Mutating an antibody Fv against a Lysinibacillus sigma factor

The binder covers a mostly helical surface of a sigma factor from Lysinibacillus parviboronicapiens, including a short loop that presents a lysine and an asparagine between helices. Every structure and binding effect described here is computed rather than measured.

The target, which may be one domain of the protein: MELETIYITYMNDIYRYLYSLTKNHTLAEDLLQDAFTKAHITLLGQEIQDIKPWLFKVAYYTYIDSTRNLVVRVYTHRFIKWCIITTTH

The starting antibody Fv: VH: QVQLQQSGPELVKPGVSVKISCKASGYTFTSYDMYWVKQRPGQGLEWIGWIIPALGDAKYNEKFKGKATLTADTSSSTASMQLSSLTSEDSAVYFCAREDDYTMAYWGQGTSVTVSS VL: DIVLTQSPASLAVSLGQRATISCRASESLLHRGNNYLNWYQQKPGQPPKLLIYRASTLESGIPARFSGSGSRTDFTLTINPVEADDVATYYCQQHYQAPFTFGSGTKLEIK

A model of the two together, with the target as the first chain:
């Protein structure tokens, strides 16, 4: 799947997720661009089977990196919950 | 039919805590964030913070950190707010409201909290 | 924090006339072509009721005599024609960034 297709398909879902975490449109936009830049770099070298859950993970890590790098382990469990709920509706 | 049913009025003494509940029905509780809003007579509306029921994460307006604690119980579809160390400044009507599409279209009926000596 | 300044604080309008309420934001509320400014109506003993969202979009079930306009920092709620049921307090509210803030309110009365 090409990056352009991935962006068009998922950007709104990822944006709303980042907005729900930040409650700030400017910050959510900045994180969205950052997350898709990181996703692009990874997709140059890897094939990702489940794109949507993986993109949410990239977005969450991008958010955590922007606030603090000490809470990486804790958010992994919460990220999984969020992905499950957003994909089941 | 989306409904947010809040617990009843509270008359309490200064220094104690109170817990206000907001029971959601008519929608998938974990799909939407819940906001809390304070209204004092003559002072308008203040947004307290929000909880993400799917994650159990709560975040607060800095003004309310240490005063309000937000929780969500997904098994009962109930969001709750605890107000601690009550003073007369905490006497108000408190609303829960569901966030949807960058708005608050669905509100609870409000819970009056009166702090009296 | 984004401050919302409403004017006037109170307004008396004859039935059938136009009411205009102003809201000014301390920072732009425009992002990606949308202005994140909402309008609410509140009657005594009731929660706020959403009227207008994203500055100009009418909420489902709200009469067309309510309209919103403006962009960036300057916004207007218009009620035309005013009816008796419109006696209430009106609030603007920004949903651009937390903490989400409200204007101080405008009380509408019938003259």
């Amino acid at each position: 799947m090409e990056l352009e297709t991935i962006y068009i398909t998922y950007m709104n879902d990822i944006y709303r997720y980042l907005y729900s975490l930040t409650k700030n449109h400017t910050l959510a936009e900045d994180l969205l661009q950052d997350a898709f830049t990181k996703a692009h770099i990874t997709l140059l070298g890897q094939e990702i089977q489940d794109i949507k859950p993986w993109l949410f993970k990239v977005a969450y890590y991008t958010y955590i990196d922007s606030t603090r790098n000490l809470v990486v382990r804790v958010y992994t469990h919460r990220f999984i919950k969020w992905c499950i709920i957003t994909t089941t509706h | 039919q989306v409904q947010l049913q809040q617990s009843g009025p509270e008359l309490v003494k200064p220094g104690v805590s109170v817990k206000i509940s907001c029971k959601a029905s008519g929608y998938t509780f974990t799909s939407y964030d819940m906001y809390w809003v304070k209204q004092r007579p003559g002072q308008g509306l203040e947004w307290i913070g929000w909880i993400i029921p799917a994650l159990g994460d709560a975040k607060y307006n800095e003004k309310f950190k240490g005063k309000a604690t937000l929780t969500a119980d997904t098994s009962s579809s109930t969001a709750s707010m605890q107000l601690s160390s009550l003073t007369s400044e905490d006497s108000a009507v408190y609303f829960c409201a569901r966030e949807d599409d960058y708005t608050m279209a669905y509100w609870g009926q409000g819970t009056s909290v009166t702090v009296s000596s | 924090d984004i401050v919302l300044t409403q004017s006037p604080a109170s307004l008396a309008v004859s039935l059938g006339q136009r009411a205009t309420i102003s809201c000014r934001a301390s920072e732009s509320l425009l992002h990606r072509g949308n202005n994140y400014l909402n309008w609410y109506q509140q009657k005594p003993g009731q929660p706020p009721k959403l009227l207008i969202y994203r500055a100009s979009t009418l909420e489902s079930g709200i009469p067309a005599r309510f309209s919103g306009s403006g962009s960036r920092t300057d916004f207007t709620l218009t009620i035309n024609p005013v009816e008796a049921d419109d006696v209430a307090t009106y609030y603007c509210q920004q949903h651009y960034q937390a903490p989400f803030t409200f204007g101080s309110g405008t009380k509408l009365e019938i003259k």

Numbering runs sequentially along each chain and follows no antibody scheme. Binder residues are labelled VH or VL.

At the start, the loop lysine, target K23, forms a salt bridge with VH D33 and lies against VH Y35, VH W50 and VL F100. Nearby, target H25 is surrounded by VH Y102, VL H31, VL Y36 and VL Y96. Further salt bridges join VH D101 to target R16 and VL R32 to target E29. Each mutant is built on the best design so far, called the current lead, and compared with it.

1. With VH Y102->H in place, the binder is predicted to bind the target less well. The tyrosine, in CDR-H3, rests against target Y19 and H25. Histidine is smaller and more polar, so it may cover those rings poorly, but the mutant cannot be placed reliably enough to check. The starting design remains the lead.

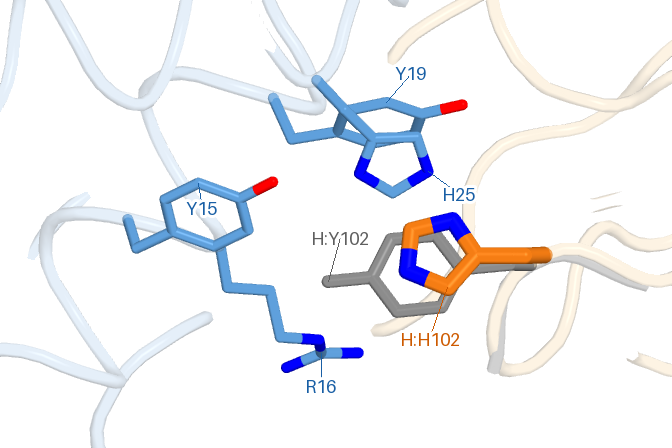
VH Y102->H, with the old side chain in gray, the new one in orange, and target Y15, R16, Y19 and H25 in blue. Dashes in these pictures mark polar contacts in a single prediction; the text counts only contacts that most of the models share.

2. In this binder, VL R32->W leaves predicted binding about the same. The CDR-L1 arginine forms a salt bridge with target E29. Tryptophan instead hydrogen-bonds to E29 and lies against both it and target Y15. The added packing may repay the lost charge pair, and arginine is retained.

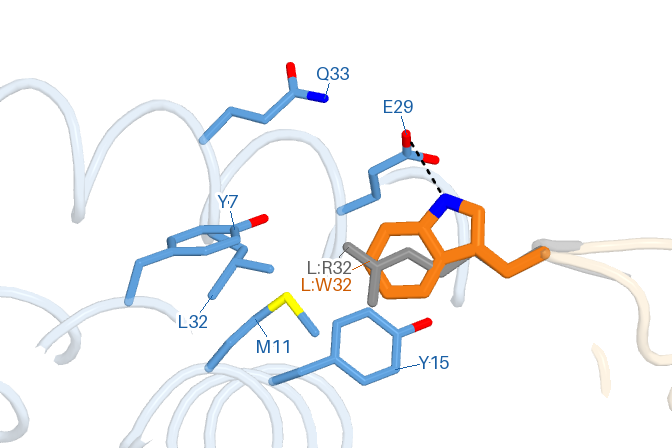
VL R32->W beside target residues including Y15, E29 and Q33.

3. Consider VH D57->I. Relative to the current lead, predicted affinity rises. The CDR-H2 aspartate has no lasting contact with the target, and isoleucine only grazes target L21 and Y60. More happens nearby: VH D33 gains a hydrogen bond to target S20, VH W50 meets target T22, and VH I52 meets target L21. Replacing a charge with a hydrocarbon near that leucine may let the surrounding surface settle closer. This mutant becomes the lead.

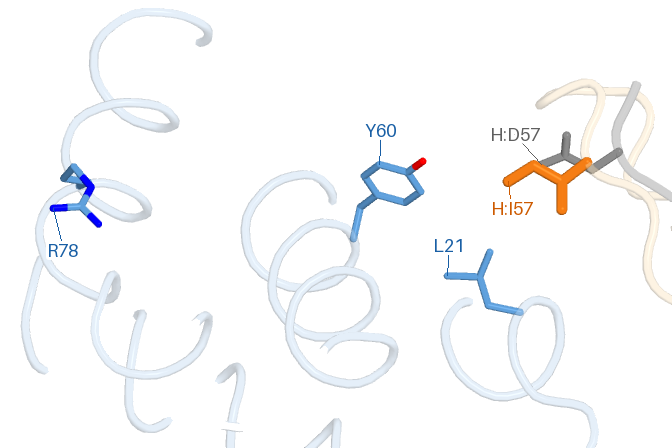
VH D57->I with target L21, Y60 and R78.

4. Set VL F100->L against the current lead, and the mutant is predicted to bind tighter. The CDR-L3 phenylalanine touches target K23, whereas leucine makes no persistent contact with the target. The contacts do not explain the gain, although a smaller side chain might ease crowding around the lysine. The mutation is carried forward.

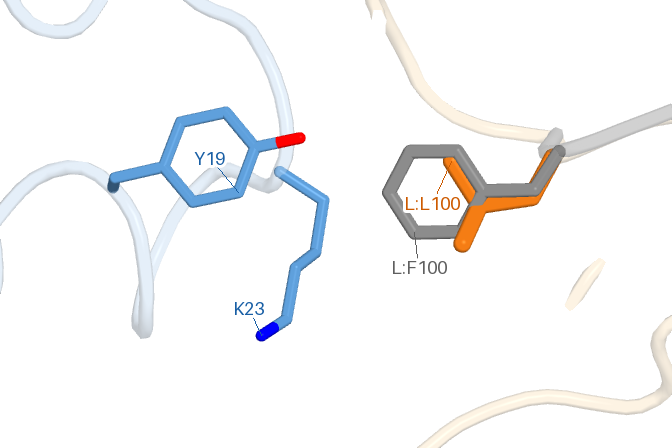
VL F100->L with target Y19 and K23.

5. With VL Y36->K in place, the binder is expected to bind more weakly. Both side chains at this CDR-L1 position touch target H25. A flexible, charged lysine is probably a poorer partner for the histidine ring than a flat aromatic group, so keeping a contact need not preserve its value. Tyrosine stays.

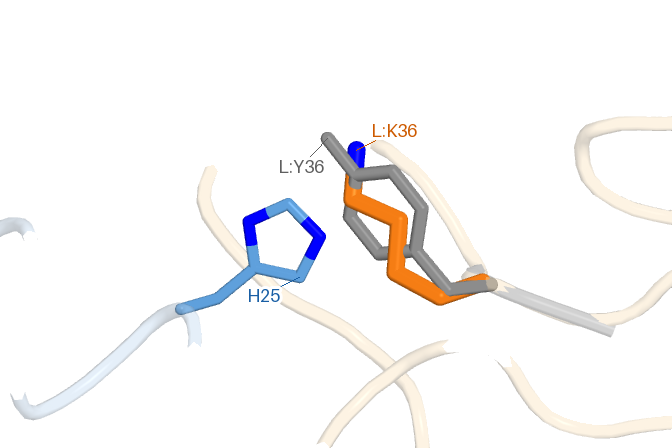
VL Y36->K next to target H25.

6. In this binder, VH Y102->M sharply reduces predicted binding. The mutation removes the ring that lies against target Y19 and H25, and the model finds no dependable placement for the mutant. Since histidine also loses here, neither a small ring nor a flexible hydrophobic chain seems to replace tyrosine's broad face. The lead is unchanged.

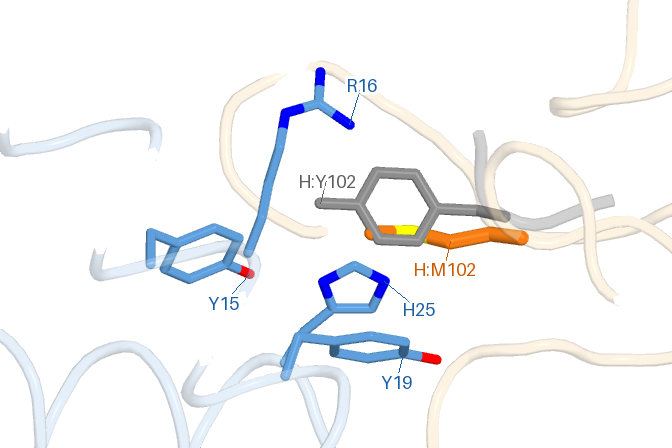
VH Y102->M with target Y15, R16, Y19 and H25.

7. Consider VH D33->Y. Predicted affinity falls far below that of the current lead. This CDR-H1 aspartate hydrogen-bonds to target S20 and pairs with the positive charge of target K23. Tyrosine removes the negative charge and adds bulk. Either could be responsible, and the mutant's binding geometry is too uncertain to separate them. It is discarded.

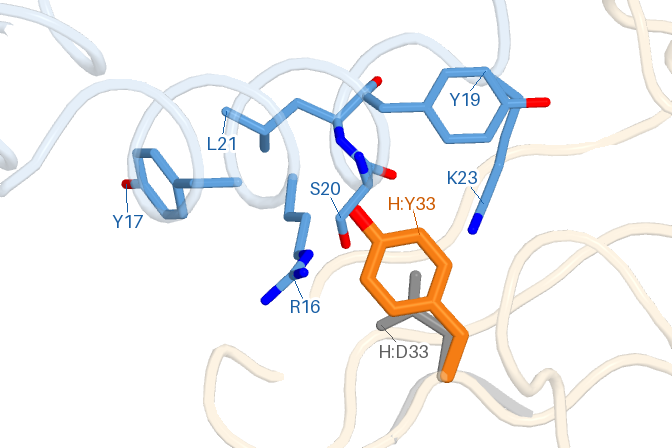
VH D33->Y, overlaid on the lead's pose, among target residues including Y19, S20, L21 and K23.

8. Compared with the current lead, the VH D33->G mutant is predicted to bind much more weakly. It too lacks a reliable pose, but it teaches something new. Glycine cannot crowd target S20 or K23, so excess bulk cannot account for both losses. The missing carboxylate is the likelier common cause, and aspartate stays.

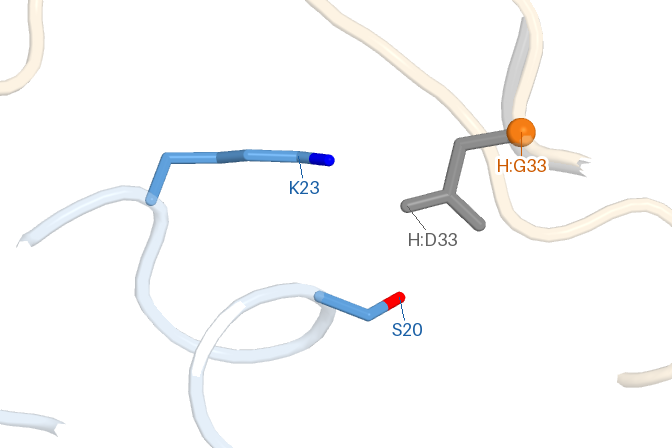
VH D33->G, overlaid on the lead's pose, with target S20 and K23.

9. With VL Y96->M in place, the binder is predicted to bind the target better. Methionine keeps this CDR-L3 position's main-chain hydrogen bond to the backbone of target H25 and still rests against that residue. The tyrosine's hydrogen bond to target T26 disappears, while VH K59 gains contact with target L21. A flexible side chain may permit a fit that outweighs the lost bond. This mutant takes over as the lead.

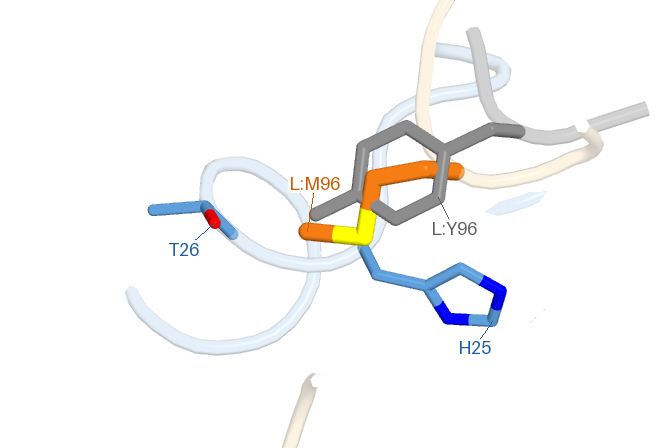
VL Y96->M beside target H25 and T26.

10. In this binder, VL Y36->W makes little difference to predicted binding. Tryptophan lies against target H25, as tyrosine does. Together with the loss on lysine, this suggests that an aromatic face suits the position and that enlarging it adds nothing. The lead keeps tyrosine.

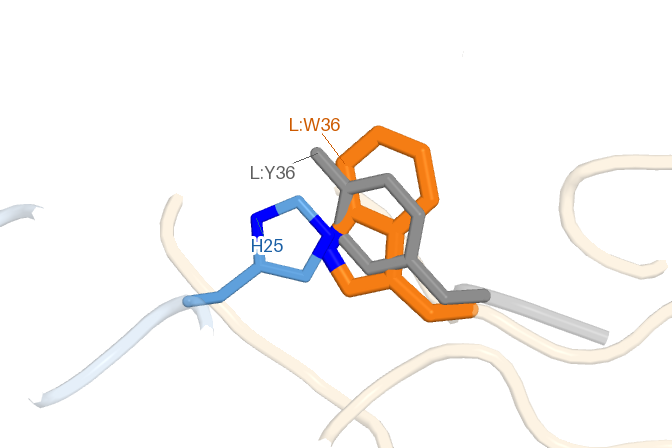
VL Y36->W next to target H25.

11. Consider VL H95->D. Computed affinity stays roughly level with the current lead. The backbone hydrogen bonds from this CDR-L3 position to target Y19 and H25 survive, but the histidine's side-chain hydrogen bond and packing with Y19 are lost. Elsewhere, VH I52 leaves target S20, while VL H31 gains a hydrogen bond to the backbone of target H25 and contact with target T26. These changes may cancel out, and histidine is retained.

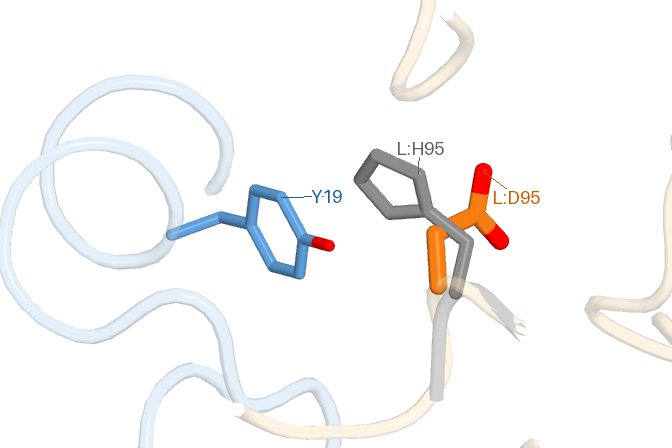
VL H95->D with target Y19.

12. The VL E59->A mutant and the current lead are predicted to bind about equally. Neither glutamate nor alanine at this CDR-L2 position has a sustained contact with the target. Removing a charge away from the interface apparently matters little here, and the mutation is not kept.

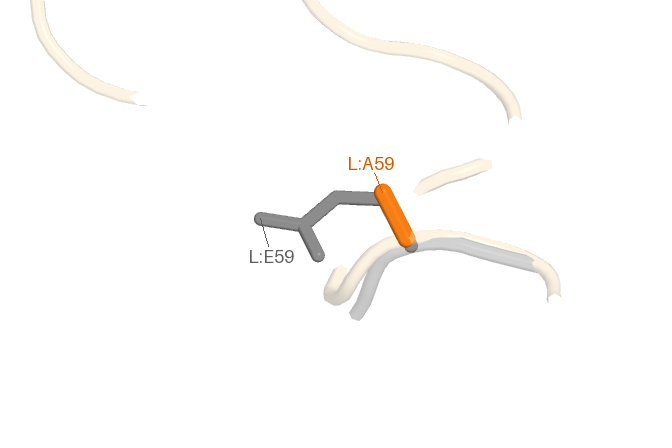
VL E59->A, with the lead overlaid on the mutant's pose and no target residue near enough to draw.

13. With VH D33->R in place, the binder is predicted to bind far worse. The aspartate that engages target S20 and K23 becomes a long, positively charged side chain. Repulsion from the lysine is a reasonable inference, though there is no trustworthy pose to show it. The lead stands.

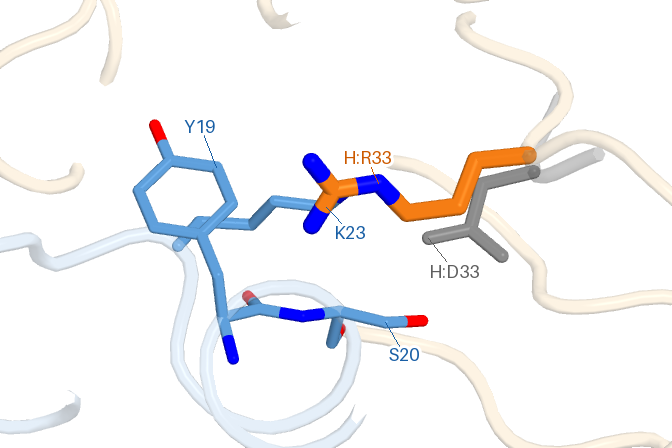
VH D33->R, overlaid on the lead's pose, with target Y19, S20 and K23.

14. In this binder, VH D33->L greatly reduces predicted binding, again without a reliable placement. Leucine resembles aspartate in its branching, but its side chain can neither hydrogen-bond to target S20 nor pair with target K23. Large, tiny, positive and similarly shaped replacements all lose heavily, which points to the carboxylate itself. Aspartate is kept.

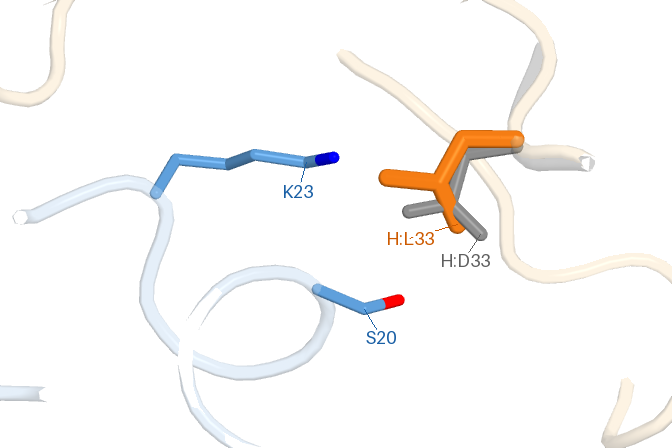
VH D33->L, overlaid on the lead's pose, with target S20 and K23.

15. Consider VH E99->V. Relative to the current lead, predicted affinity drops steeply. This CDR-H3 glutamate only brushes target K23, and so does valine. However, VH Y35 loses the hydrogen bond it makes to that lysine in the lead, and VH K59 loses contact with target L21. The glutamate may provide negative charge near the lysine and help position its partners. The mutation is dropped.

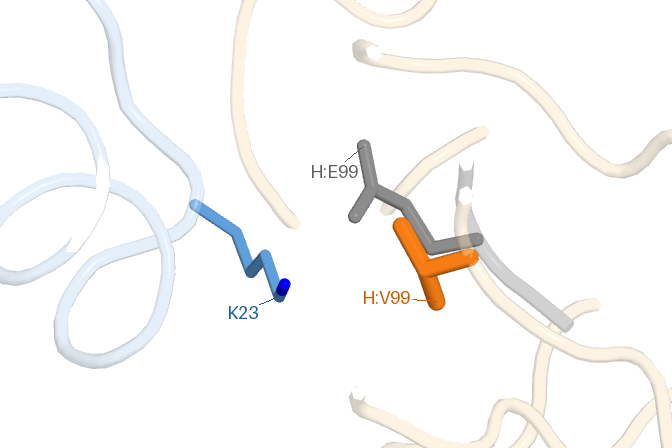
VH E99->V near target K23.

16. Against the current lead, the VH E99->Y mutant is predicted to bind far more weakly. Tyrosine trades the glutamate's faint contact with target K23 for packing against target Y19, and VH K59 again parts from target L21. Valine and tyrosine differ in size but both remove the acid, suggesting that new packing cannot replace the charge. Glutamate stays.

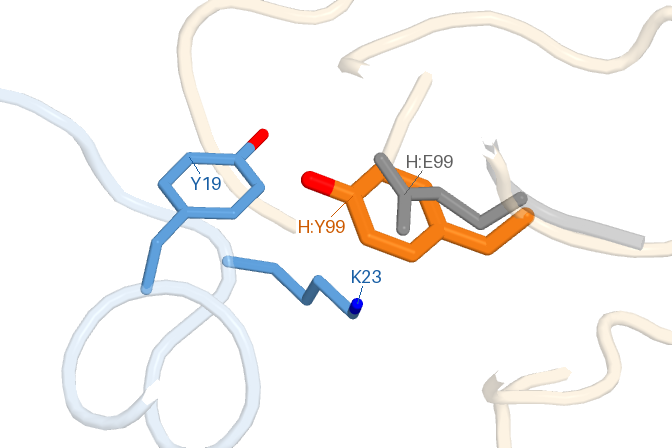
VH E99->Y with target Y19 and K23.

17. With VH Y35->H in place, the binder is expected to bind about as well as before. Histidine at this CDR-H1 position still touches target K23 but lacks the tyrosine's hydrogen bond to it. The lysine gains a salt bridge with VH E99 and packing from VH D33. Meanwhile, VH K59 leaves target L21, and VL H95 loses its side-chain hydrogen bond to target Y19 and its backbone bond to target H25. The new charge pairing may offset those losses. The lead keeps tyrosine.

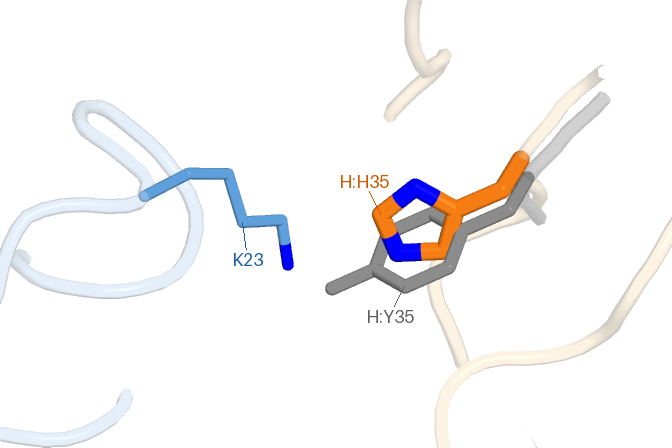
VH Y35->H beside target K23.

18. In this binder, VH I52->T strongly reduces predicted binding. The CDR-H2 isoleucine sits against target S20 and L21, whereas the smaller, polar threonine hardly reaches S20. VH D33 also loses its hydrogen bond to target S20, and VH K59 its contact with target L21. Hydrophobic bulk here probably seats the heavy chain against the helix and supports those neighbors. Isoleucine is retained.

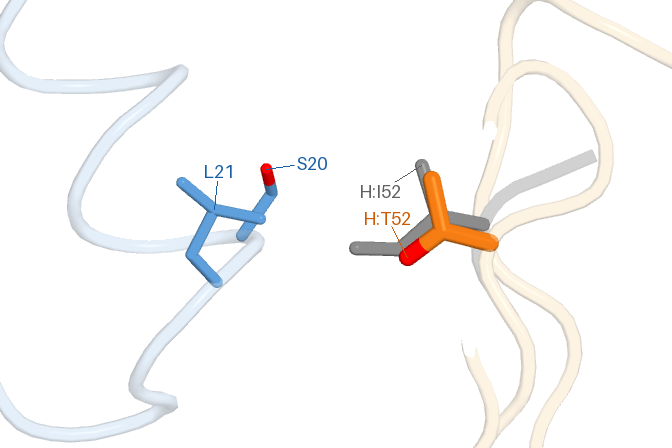
VH I52->T with target S20 and L21.

The best design overall is mutant 9, which carries VH D57->I + VL F100->L + VL Y96->M. It is predicted to bind far better than the starting Fv, and its interface is modelled with confidence.

Its sequence: VH: QVQLQQSGPELVKPGVSVKISCKASGYTFTSYDMYWVKQRPGQGLEWIGWIIPALGIAKYNEKFKGKATLTADTSSSTASMQLSSLTSEDSAVYFCAREDDYTMAYWGQGTSVTVSS VL: DIVLTQSPASLAVSLGQRATISCRASESLLHRGNNYLNWYQQKPGQPPKLLIYRASTLESGIPARFSGSGSRTDFTLTINPVEADDVATYYCQQHMQAPLTFGSGTKLEIK

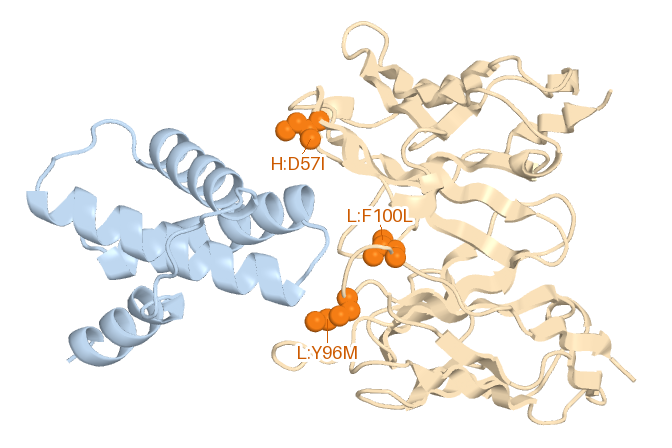
The whole final complex, with the target in pale blue, the binder in pale orange, and the side chains of VH I57, VL M96 and VL L100 as orange spheres.

Against this target, the predictions favor an acidic, aromatic-lined pocket for target K23. Keep aspartate at VH 33 and glutamate at VH 99, even though the latter makes little direct contact. VH Y35, W47 and W50 supply the lining, with histidine tolerated at VH 35, and VL A98 holds the lysine's backbone. Beside this pocket, target S20 and L21 appear to suit hydrophobic partners: isoleucine is preferred to threonine at VH 52 and to aspartate at VH 57.

Around target Y19 and H25, the predictions favor tyrosine at VH 102 and an aromatic ring at VL 36. VL 95 and VL 96 bond through their backbones and allow some side-chain change, with methionine preferred to tyrosine at VL 96. Leucine likewise does better than phenylalanine at VL 100, while target E29 accepts either arginine or tryptophan at VL 32. The changes to avoid are removing either acid near target K23, making VH 52 smaller and polar, replacing VH Y102, and putting lysine at VL 36.